Reading a nanobody interface against a DUF3846 protein

The target, a DUF3846 domain-containing protein from Muribaculaceae: MKLLPDKAYLIKENGEICQIKPGNGTDFVLEEVQWYVAGFIEVVRLNNQQIMIVDEEGKFNKGHNVFATAIADLNNAIRGNDYIAGDAVICPSAMFR

The starting nanobody: EVQLLESGGGEVQPGGSLRLSCAASGFTGVSSYMHWYRQAPGKQREWVSTIAISGGINYAESVKGRFTISRDNAKNTLYLQMSSLRAEDTAVYYCARLSIDPGVEFVWGQGTLVTVKP

Modelled complex:
């Protein structure tokens, strides 16, 4: 499965990956992304075009998301001992706000 | 195109050992992570172990101390040495590769069945 840089994806803790779309057709509203990550959000900038949206408190009550962590690490977006917990959204930065 | 083929699954008694192999082909010299996942009947797939291109290794807590991930770069093969096997280790084991060049790509193998039976 190859992820397209102009599309949004939900990367689930269990390794499942689903393409997702904003409800309004152009950009996610805050409540939408809070629903996907099941919590209040933190934004991790992956590169000039893409962000990852994660639960800001996910490390306290959710499991390690190995795929999301690997994507963030390979983009140098987190430190080598940091990790992503819970489900994560990857999308173009233009799709959020 | 990237292809992954798992082998080495089978039946084993509790406390026994197996070595799984994942033969990889079709990729050229890019940074990637290689992983083992497993899926028990009726359960969600779960992560088992990861080896980074740098050689960094991580394990799920449930297998730490019992499983060892390694690779043979000359054969392009990933291994999972499993020991002290328990009934809860019964699952289909999958090899997976994640790369971000050119772009984010996930590849899964077909899986190999491990059955730990009394």
């Amino acid at each position: 499965m190859k992820l397209l840089p102009d599309k949004a994806y939900l990367i689930k803790e269990n390794g499942e990956i689903c393409q997702i779309k904003p409800g309004n057709g152009t950009d996610f509203v805050l409540e939408e992304v809070q629903w996907y990550v099941a919590g209040f959000i933190e934004v991790v900038r992956l590169n000039n075009q893409q962000i990852m949206i994660v639960d800001e408190e996910g490390k306290f009550n959710k499991g390690h998301n190995v795929f999301a962590t690997a994507i963030a690490d390979l983009n140098n977006a987190i430190r080598g001992n940091d990790y992503i917990a819970g489900d994560a959204v990857i999308c173009p930065s233009a799709m959020f706000r | 195109e990237v292809q992954l083929l798992e082998s080495g699954g089978g039946e084993v008694q509790p406390g026994g050992s197996l070595r799984l192999s994942c033969a990889a082909s079709g990729f050229t010299g890019v940074s990637s992570y290689m992983h083992w996942y497993r899926q028990a009947p009726g359960k969600q797939r779960e992560w088992v172990s990861t080896i980074a291109i740098s050689g960094g290794i991580n394990y799920a807590e449930s297998v730490k101390g019992r499983f060892t991930i390694s690779r043979d770069n000359a054969k392009n093969t990933l291994y999972l040495q499993m020991s002290s096997l328990r009934a809860e280790d019964t699952a289909v084991y999958y090899c997976a590769r994640l790369s971000i060049d050119p772009g984010v790509e996930f590849v899964w193998g077909q899986g190999t069945l491990v059955t730990v039976k009394p």

The target site has a largely hydrophobic helical face, formed by Val66, Phe67, Ala70, Ile71, Asp73, Leu74 and Asn75. Beside it lie the N-terminal loop, Met1 to Pro5, and strand residues including Ile17 and Ile90. Numbering is sequential along each chain, with no antibody scheme, and every mutation is in the nanobody. All structures and binding outcomes here are computed predictions, not measurements. Each step is compared with the parent, the best design so far.

Problem 1. Leu98Trp and Phe106Asp both change CDR3. Leu98 touches target Ala70, Ile71 and Leu74, while Phe106 touches target Leu3, Ile17, Phe67 and Ile71. Would this variant be predicted to outcompete the parent?

Solution. No, it would plausibly lose in the prediction, and its placement is too uncertain to give contacts. Added bulk and a charge among hydrophobic residues could each be responsible.

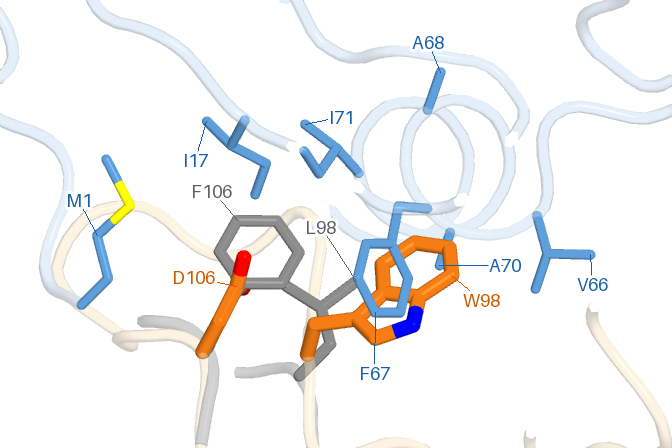
Leu98Trp and Phe106Asp are laid onto the parent's pose near target Ile17, Phe67 and Ile71, with old side chains gray, new ones orange and target residues blue. Each close-up shows one of several predicted models, with close polar atoms joined by dashes; the description keeps to bonds found in a majority of the models.

Problem 2. Phe106Pro replaces the same ring, at a residue whose backbone hydrogen-bonds to that of target Met1. Is this variant expected to keep, gain or lose binding?

Solution. It is expected to lose binding, and no reliable pose emerges. Proline lacks an amide hydrogen and constrains the chain, so it may disrupt the backbone pairing.

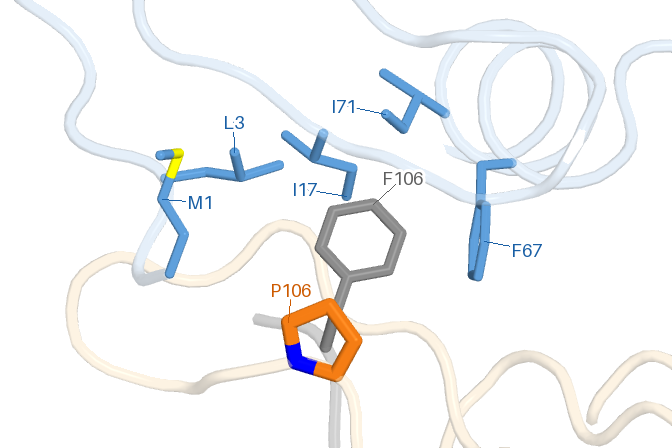
Phe106Pro is shown with target Met1, Leu3, Ile17, Phe67 and Ile71.

Problem 3. Ser31Glu in CDR1 comes with Ala96Lys in CDR3. The old residues only graze target Leu74 and Phe67, respectively. Which better describes the variant, a stronger predicted binder than the parent or a weaker one?

Solution. A weaker predicted binder, with no dependable placement. Long charged side chains may suit these hydrophobic neighbours poorly, though neither mutation is tested alone.

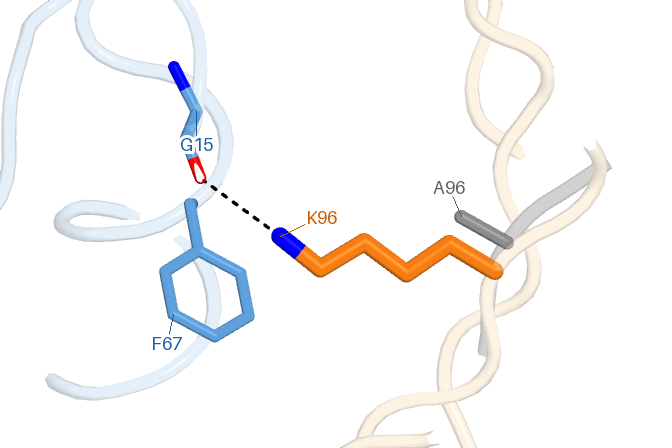
Ala96Lys is shown with target Gly15 and Phe67.

Problem 4. Phe106Val puts a small branched side chain where the ring meets target Leu3, Ile17, Phe67 and Ile71. Would it be predicted to outcompete the parent?

Solution. Yes, it is predicted to win, and it becomes the parent. Val106 keeps the backbone bond to target Met1 and still touches Ile17 and Phe67. Nanobody Leu98 trades target Leu74 for Phe67, and nanobody Trp108 reaches target Gly15. A smaller residue may let its neighbours settle more comfortably.

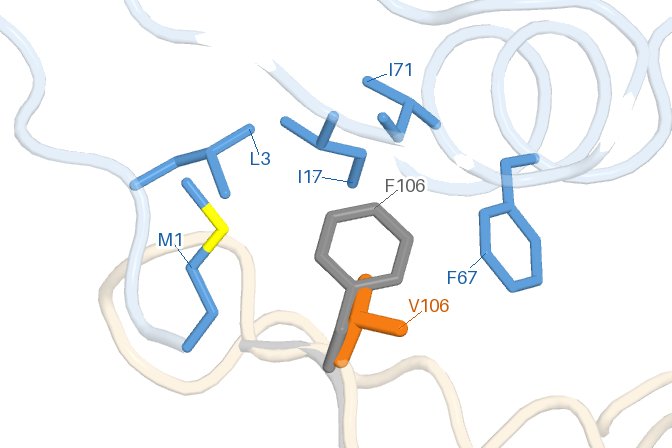
Phe106Val is shown with target Met1, Leu3, Ile17, Phe67 and Ile71.

Problem 5. Glu105Trp changes a CDR3 residue that rests against target Lys2. Should we expect binding to be kept, gained or lost?

Solution. A loss is predicted. Trp105 still touches target Lys2, so the contacts do not explain it. Removing a negative charge beside the lysine is one possible cause.

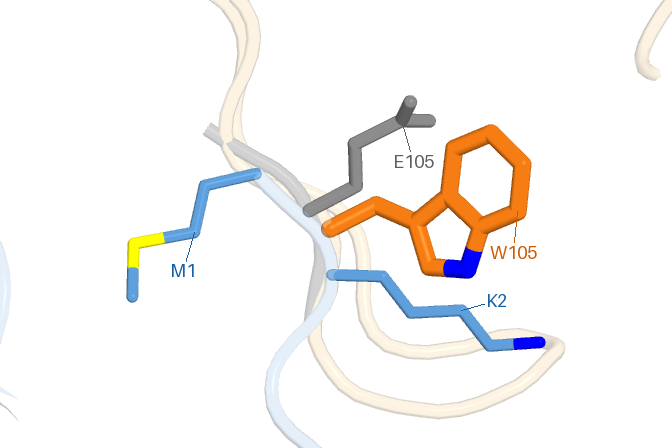
Glu105Trp is shown with target Met1 and Lys2.

Problem 6. Val104Ile lengthens a CDR3 residue that touches target Leu3 and Ile71 and pairs with the backbone of Leu3. Is the modelled variant a stronger binder than the parent, or a weaker one?

Solution. A stronger binder in the model, so Ile104 is carried forward. It keeps the same partners, while nanobody Trp108 leaves target Gly15. No new contact explains the gain, but the extra carbon may fill the hydrophobic space better.

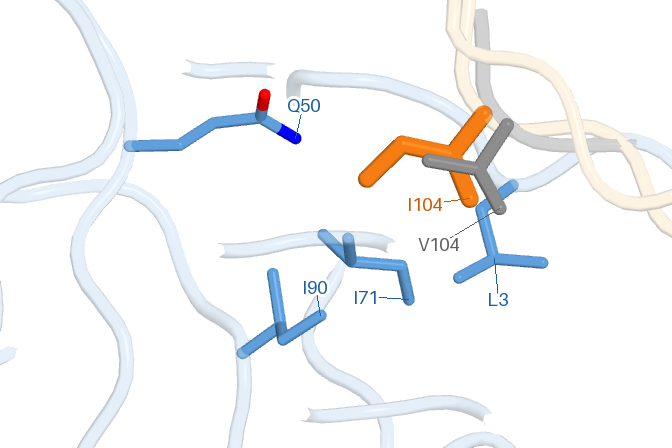
Val104Ile is shown with target Leu3, Gln50, Ile71 and Ile90.

Problem 7. Tyr33Ile replaces a CDR1 residue that lies against target Ala70, Asp73 and Leu74 and hydrogen-bonds to Asp73. Would this variant be expected to outcompete the parent?

Solution. No, it is expected to lose. Ile33 touches only target Leu74. Nanobody Leu98 loses target Phe67, although Ala96 and Trp108 of the nanobody gain contacts. Isoleucine probably lacks the reach and the hydroxyl needed along this helix.

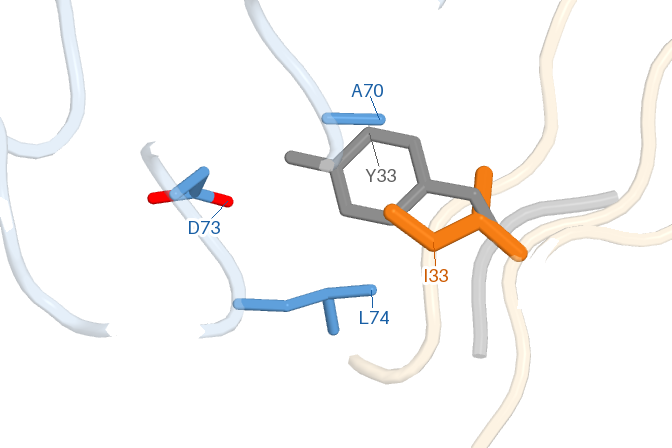
Tyr33Ile is shown with target Ala70, Asp73 and Leu74.

Problem 8. Ile100Ser and Glu105Thr put small polar residues into CDR3. Ile100 touches target Leu74 and Asn75, and Glu105 touches target Lys2. Is the variant expected to keep, gain or lose binding?

Solution. It is expected to bind about as well, and the parent stays. Ser100 retains only target Leu74, and Thr105 retains target Lys2. Nanobody His35 and Tyr37 both gain target Val66, and Tyr37 also reaches target Asn14. The mutated positions may be tolerant, or gains may offset losses.

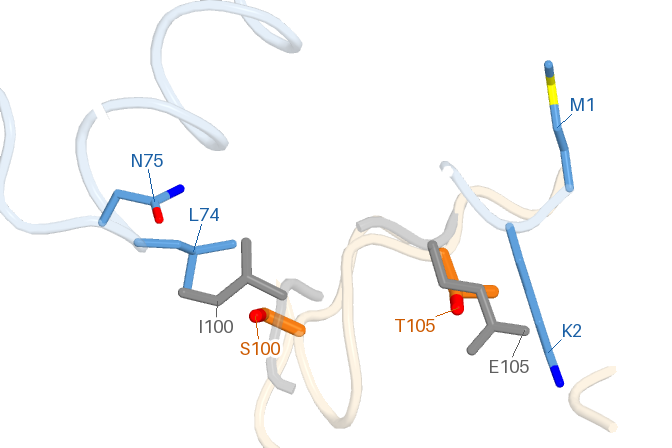
Ile100Ser and Glu105Thr are shown with target Met1, Lys2, Leu74 and Asn75.

Problem 9. Val106Tyr places an aromatic ring where valine touches target Ile17 and Phe67. Which fits the prediction, a stronger binder than the parent or a weaker one?

Solution. A weaker predicted binder. Tyr106 keeps the backbone bond and touches target Met1, Leu3 and Ile17, but loses Phe67. As with phenylalanine, the ring may be too bulky to sit well here.

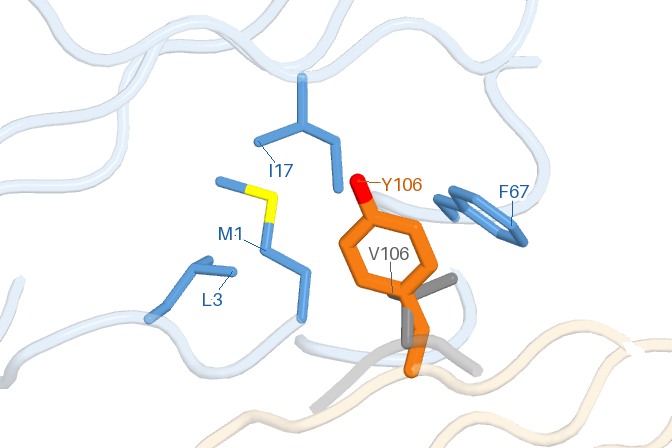
Val106Tyr is shown with target Met1, Leu3, Ile17 and Phe67.

Problem 10. His35Tyr in CDR1 comes with Gly103Val in CDR3. His35 touches target Phe67, while Gly103 has no consistent partner. Would the variant be predicted to outcompete the parent?

Solution. Yes, by a large predicted margin, and both mutations enter the parent. Tyr35 lies against target Val66 and Phe67 and hydrogen-bonds to the Val66 backbone. Val103 meets target Lys2 and Pro5. The pair plausibly secures both the helix and the N-terminal loop, but their contributions cannot be separated.

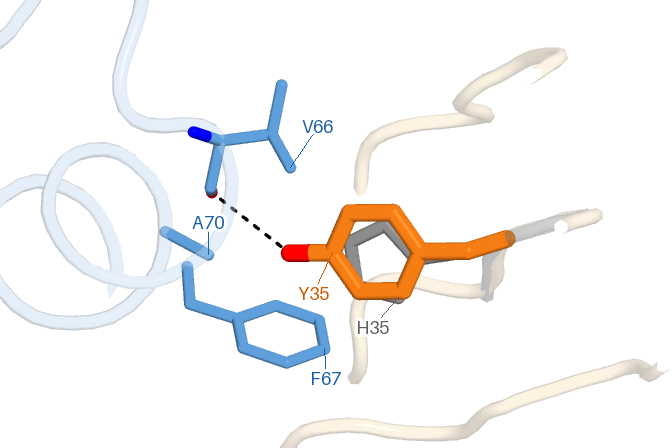
His35Tyr is shown with target Val66, Phe67 and Ala70.

Problem 11. Ile104Met changes a residue that, in this parent, touches target Leu3, Ile71 and Ile90. Is the modelled variant a stronger binder or a weaker one?

Solution. A weaker one, as modelled. Met104 keeps the backbone bond and its contacts with target Leu3 and Ile71, but loses Ile90. A flexible, unbranched chain may fill this space less snugly than isoleucine.

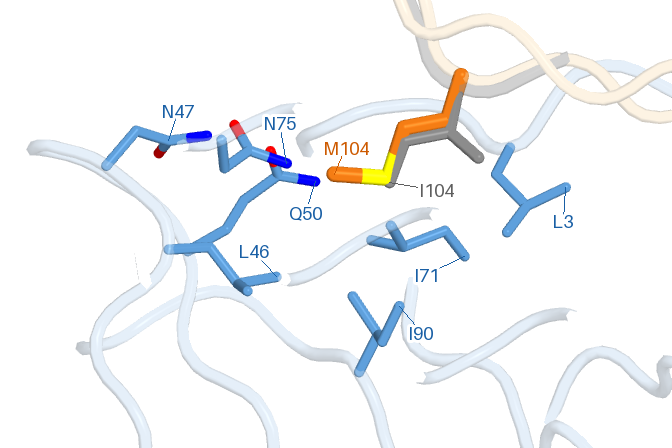
Ile104Met is shown with target residues including Leu3, Ile71 and Ile90.

Problem 12. Tyr33Leu puts an aliphatic residue where tyrosine spans target Ala70, Asp73 and Leu74. Should we expect the variant to keep, gain or lose binding?

Solution. It is predicted to lose binding. Leu33 touches only target Leu74. Elsewhere, nanobody Tyr35 loses its hydrogen bond, and nanobody Leu98 and Ile104 lose target Phe67 and Ile90, respectively. This suggests that Tyr33 helps position the wider interface.

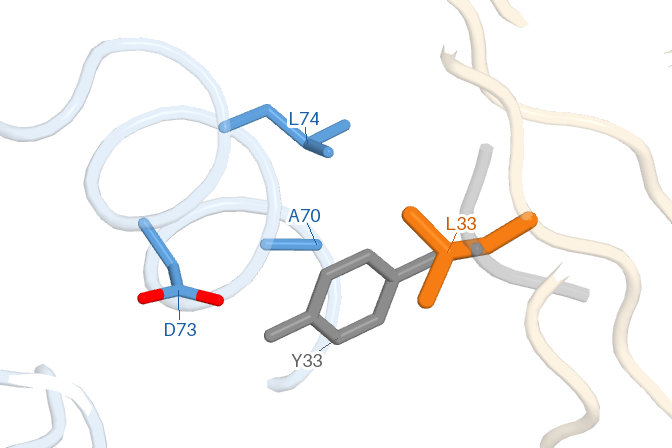
Tyr33Leu is shown with target Ala70, Asp73 and Leu74.

Problem 13. Tyr35His is combined with Ile100Val. Tyr35 engages target Val66 and Phe67, and Ile100 touches target Leu74 and Asn75. Would this variant be expected to outcompete the parent?

Solution. No, the prediction favors the parent. His35 keeps target Phe67 but has neither the bond nor the contact with Val66, and Val100 loses target Asn75. The apparent tolerance at position 100 in step 8 points toward histidine as the cause, without isolating it.

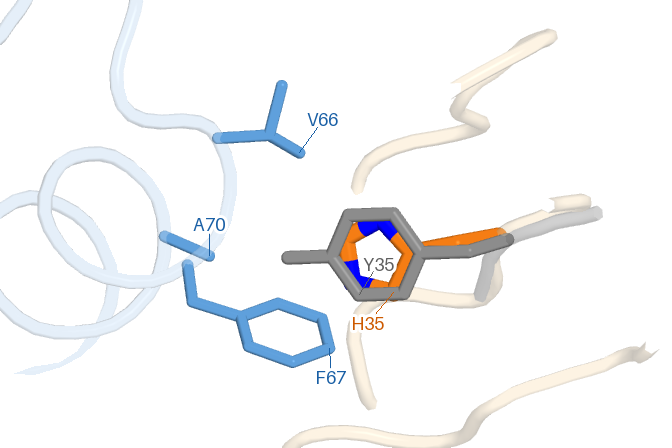
Tyr35His is shown with target Val66, Phe67 and Ala70.

Problem 14. Leu98Trp, now alone, enlarges a residue seated against target Phe67, Ala70 and Ile71. Is binding expected to be kept, gained or lost?

Solution. A large loss is predicted. Trp98 keeps those partners and adds target Leu3 and Ile17, but nanobody Tyr35 loses target Phe67 and nanobody Ile104 loses target Ile90. The large ring probably makes its contacts by displacing its neighbours.

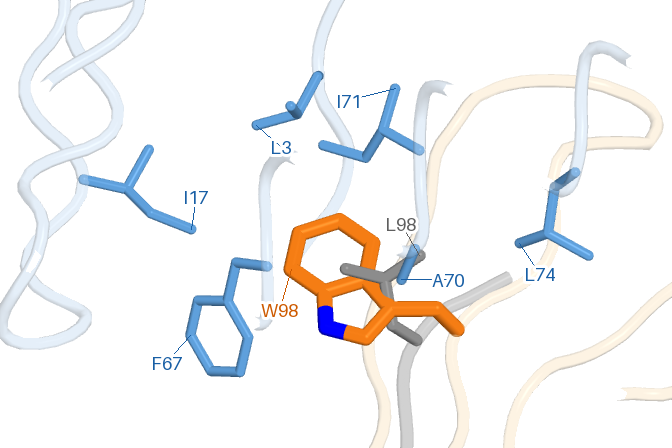
Leu98Trp is shown with target Leu3, Ile17, Phe67, Ala70, Ile71 and Leu74.

Problem 15. Tyr33Ile is applied to the current parent, where Tyr33 still touches target Ala70 and Leu74 and bonds to Asp73. Which describes it better, a stronger predicted binder or a weaker one?

Solution. A weaker predicted binder. Ile33 keeps only target Leu74, and nanobody Tyr35, Leu98 and Ile104 suffer the same losses as in step 12. Hydrophobicity alone seems insufficient at position 33 in either parent.

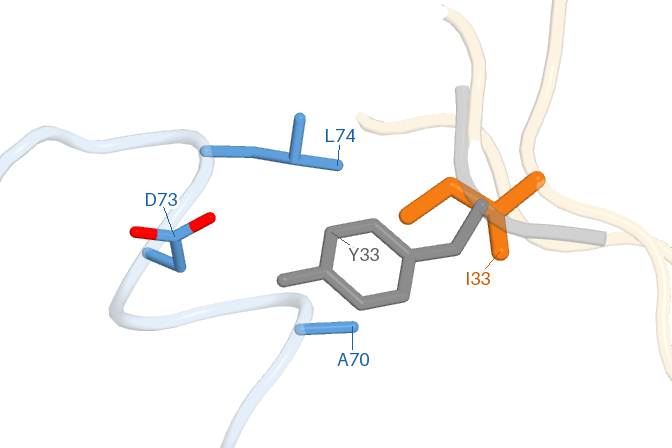
Tyr33Ile is shown beside target Ala70, Asp73 and Leu74.

Problem 16. Tyr35Glu puts an acid in place of the ring that touches target Val66 and Phe67 and bonds to the Val66 backbone. Would it be predicted to outcompete the parent?

Solution. No, it is predicted to lose by a wide margin. Glu35 keeps only target Phe67, while nanobody Leu98 regains target Leu74. A carboxylate cannot donate a hydrogen bond as tyrosine does, and its charge is probably costly on this hydrophobic surface.

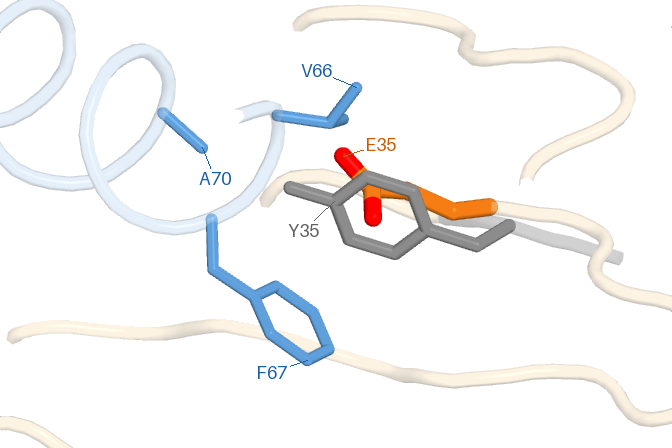
Tyr35Glu is shown with target Val66, Phe67 and Ala70.

Problem 17. Val106Tyr is applied to the current parent, whose valine touches target Ile17 and Phe67. Is the variant expected to keep, gain or lose binding?

Solution. It is expected to lose a great deal. Tyr106 keeps the backbone bond and touches target Met1, Leu3 and Ile17, giving up Phe67. Crowding is again plausible, though the contacts do not explain why the penalty exceeds that in step 9.

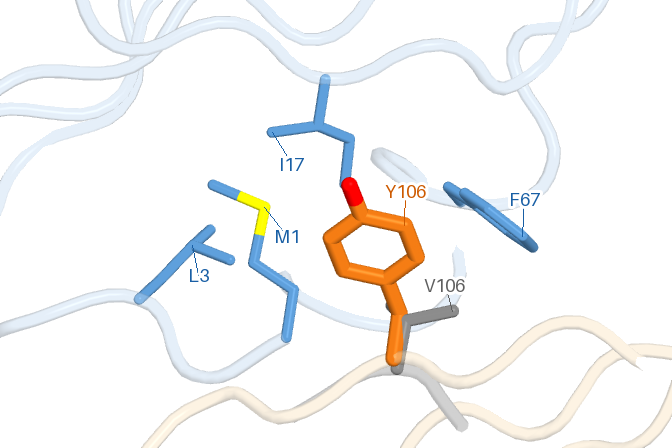
Val106Tyr is shown beside target Met1, Leu3, Ile17 and Phe67.

The best design overall comes from step 10. It carries His35Tyr, Gly103Val, Val104Ile and Phe106Val, has a confidently modelled interface, and is predicted to bind far better than the start.

Its sequence: EVQLLESGGGEVQPGGSLRLSCAASGFTGVSSYMYWYRQAPGKQREWVSTIAISGGINYAESVKGRFTISRDNAKNTLYLQMSSLRAEDTAVYYCARLSIDPVIEVVWGQGTLVTVKP

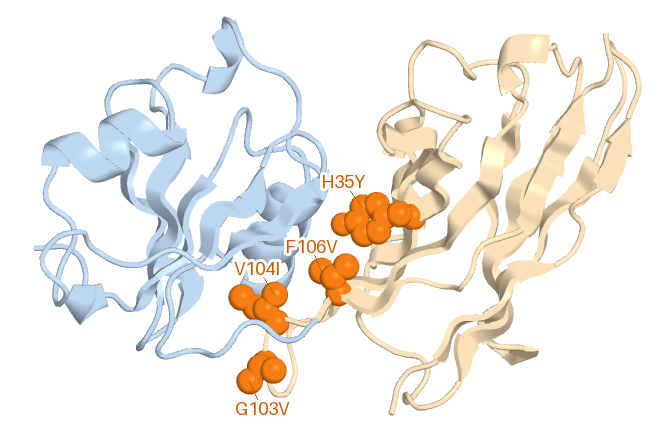
The final complex is shown with the target pale blue, the nanobody pale orange and the side chains that differ from the start as orange spheres.

On the target's helical face, the predictions favor tyrosines at nanobody positions 33 and 35, each combining ring packing with a hydrogen bond, to target Asp73 and the Val66 backbone respectively. They favor a medium hydrophobic residue, leucine, at position 98. Framework Tyr37, Trp47 and Trp108 also cover target Val66 and Phe67, although no step tests them.

Along the target's N-terminal loop, the predictions favor backbone pairing through nanobody positions 104 and 106, with branched hydrophobic side chains: isoleucine at 104 and valine at 106. Nanobody Val103 adds packing, though its separate worth is unknown, and positions 100 and 105 appear to accept small polar residues when changed together.

The predictions disfavor leucine or isoleucine at nanobody position 33, glutamate at 35, tryptophan at 98 or 105, methionine at 104, and proline or aromatic rings at 106. New charges near target Phe67 also look best avoided. Throughout, a side chain that fits among its neighbours seems to matter more than one that touches more of the target.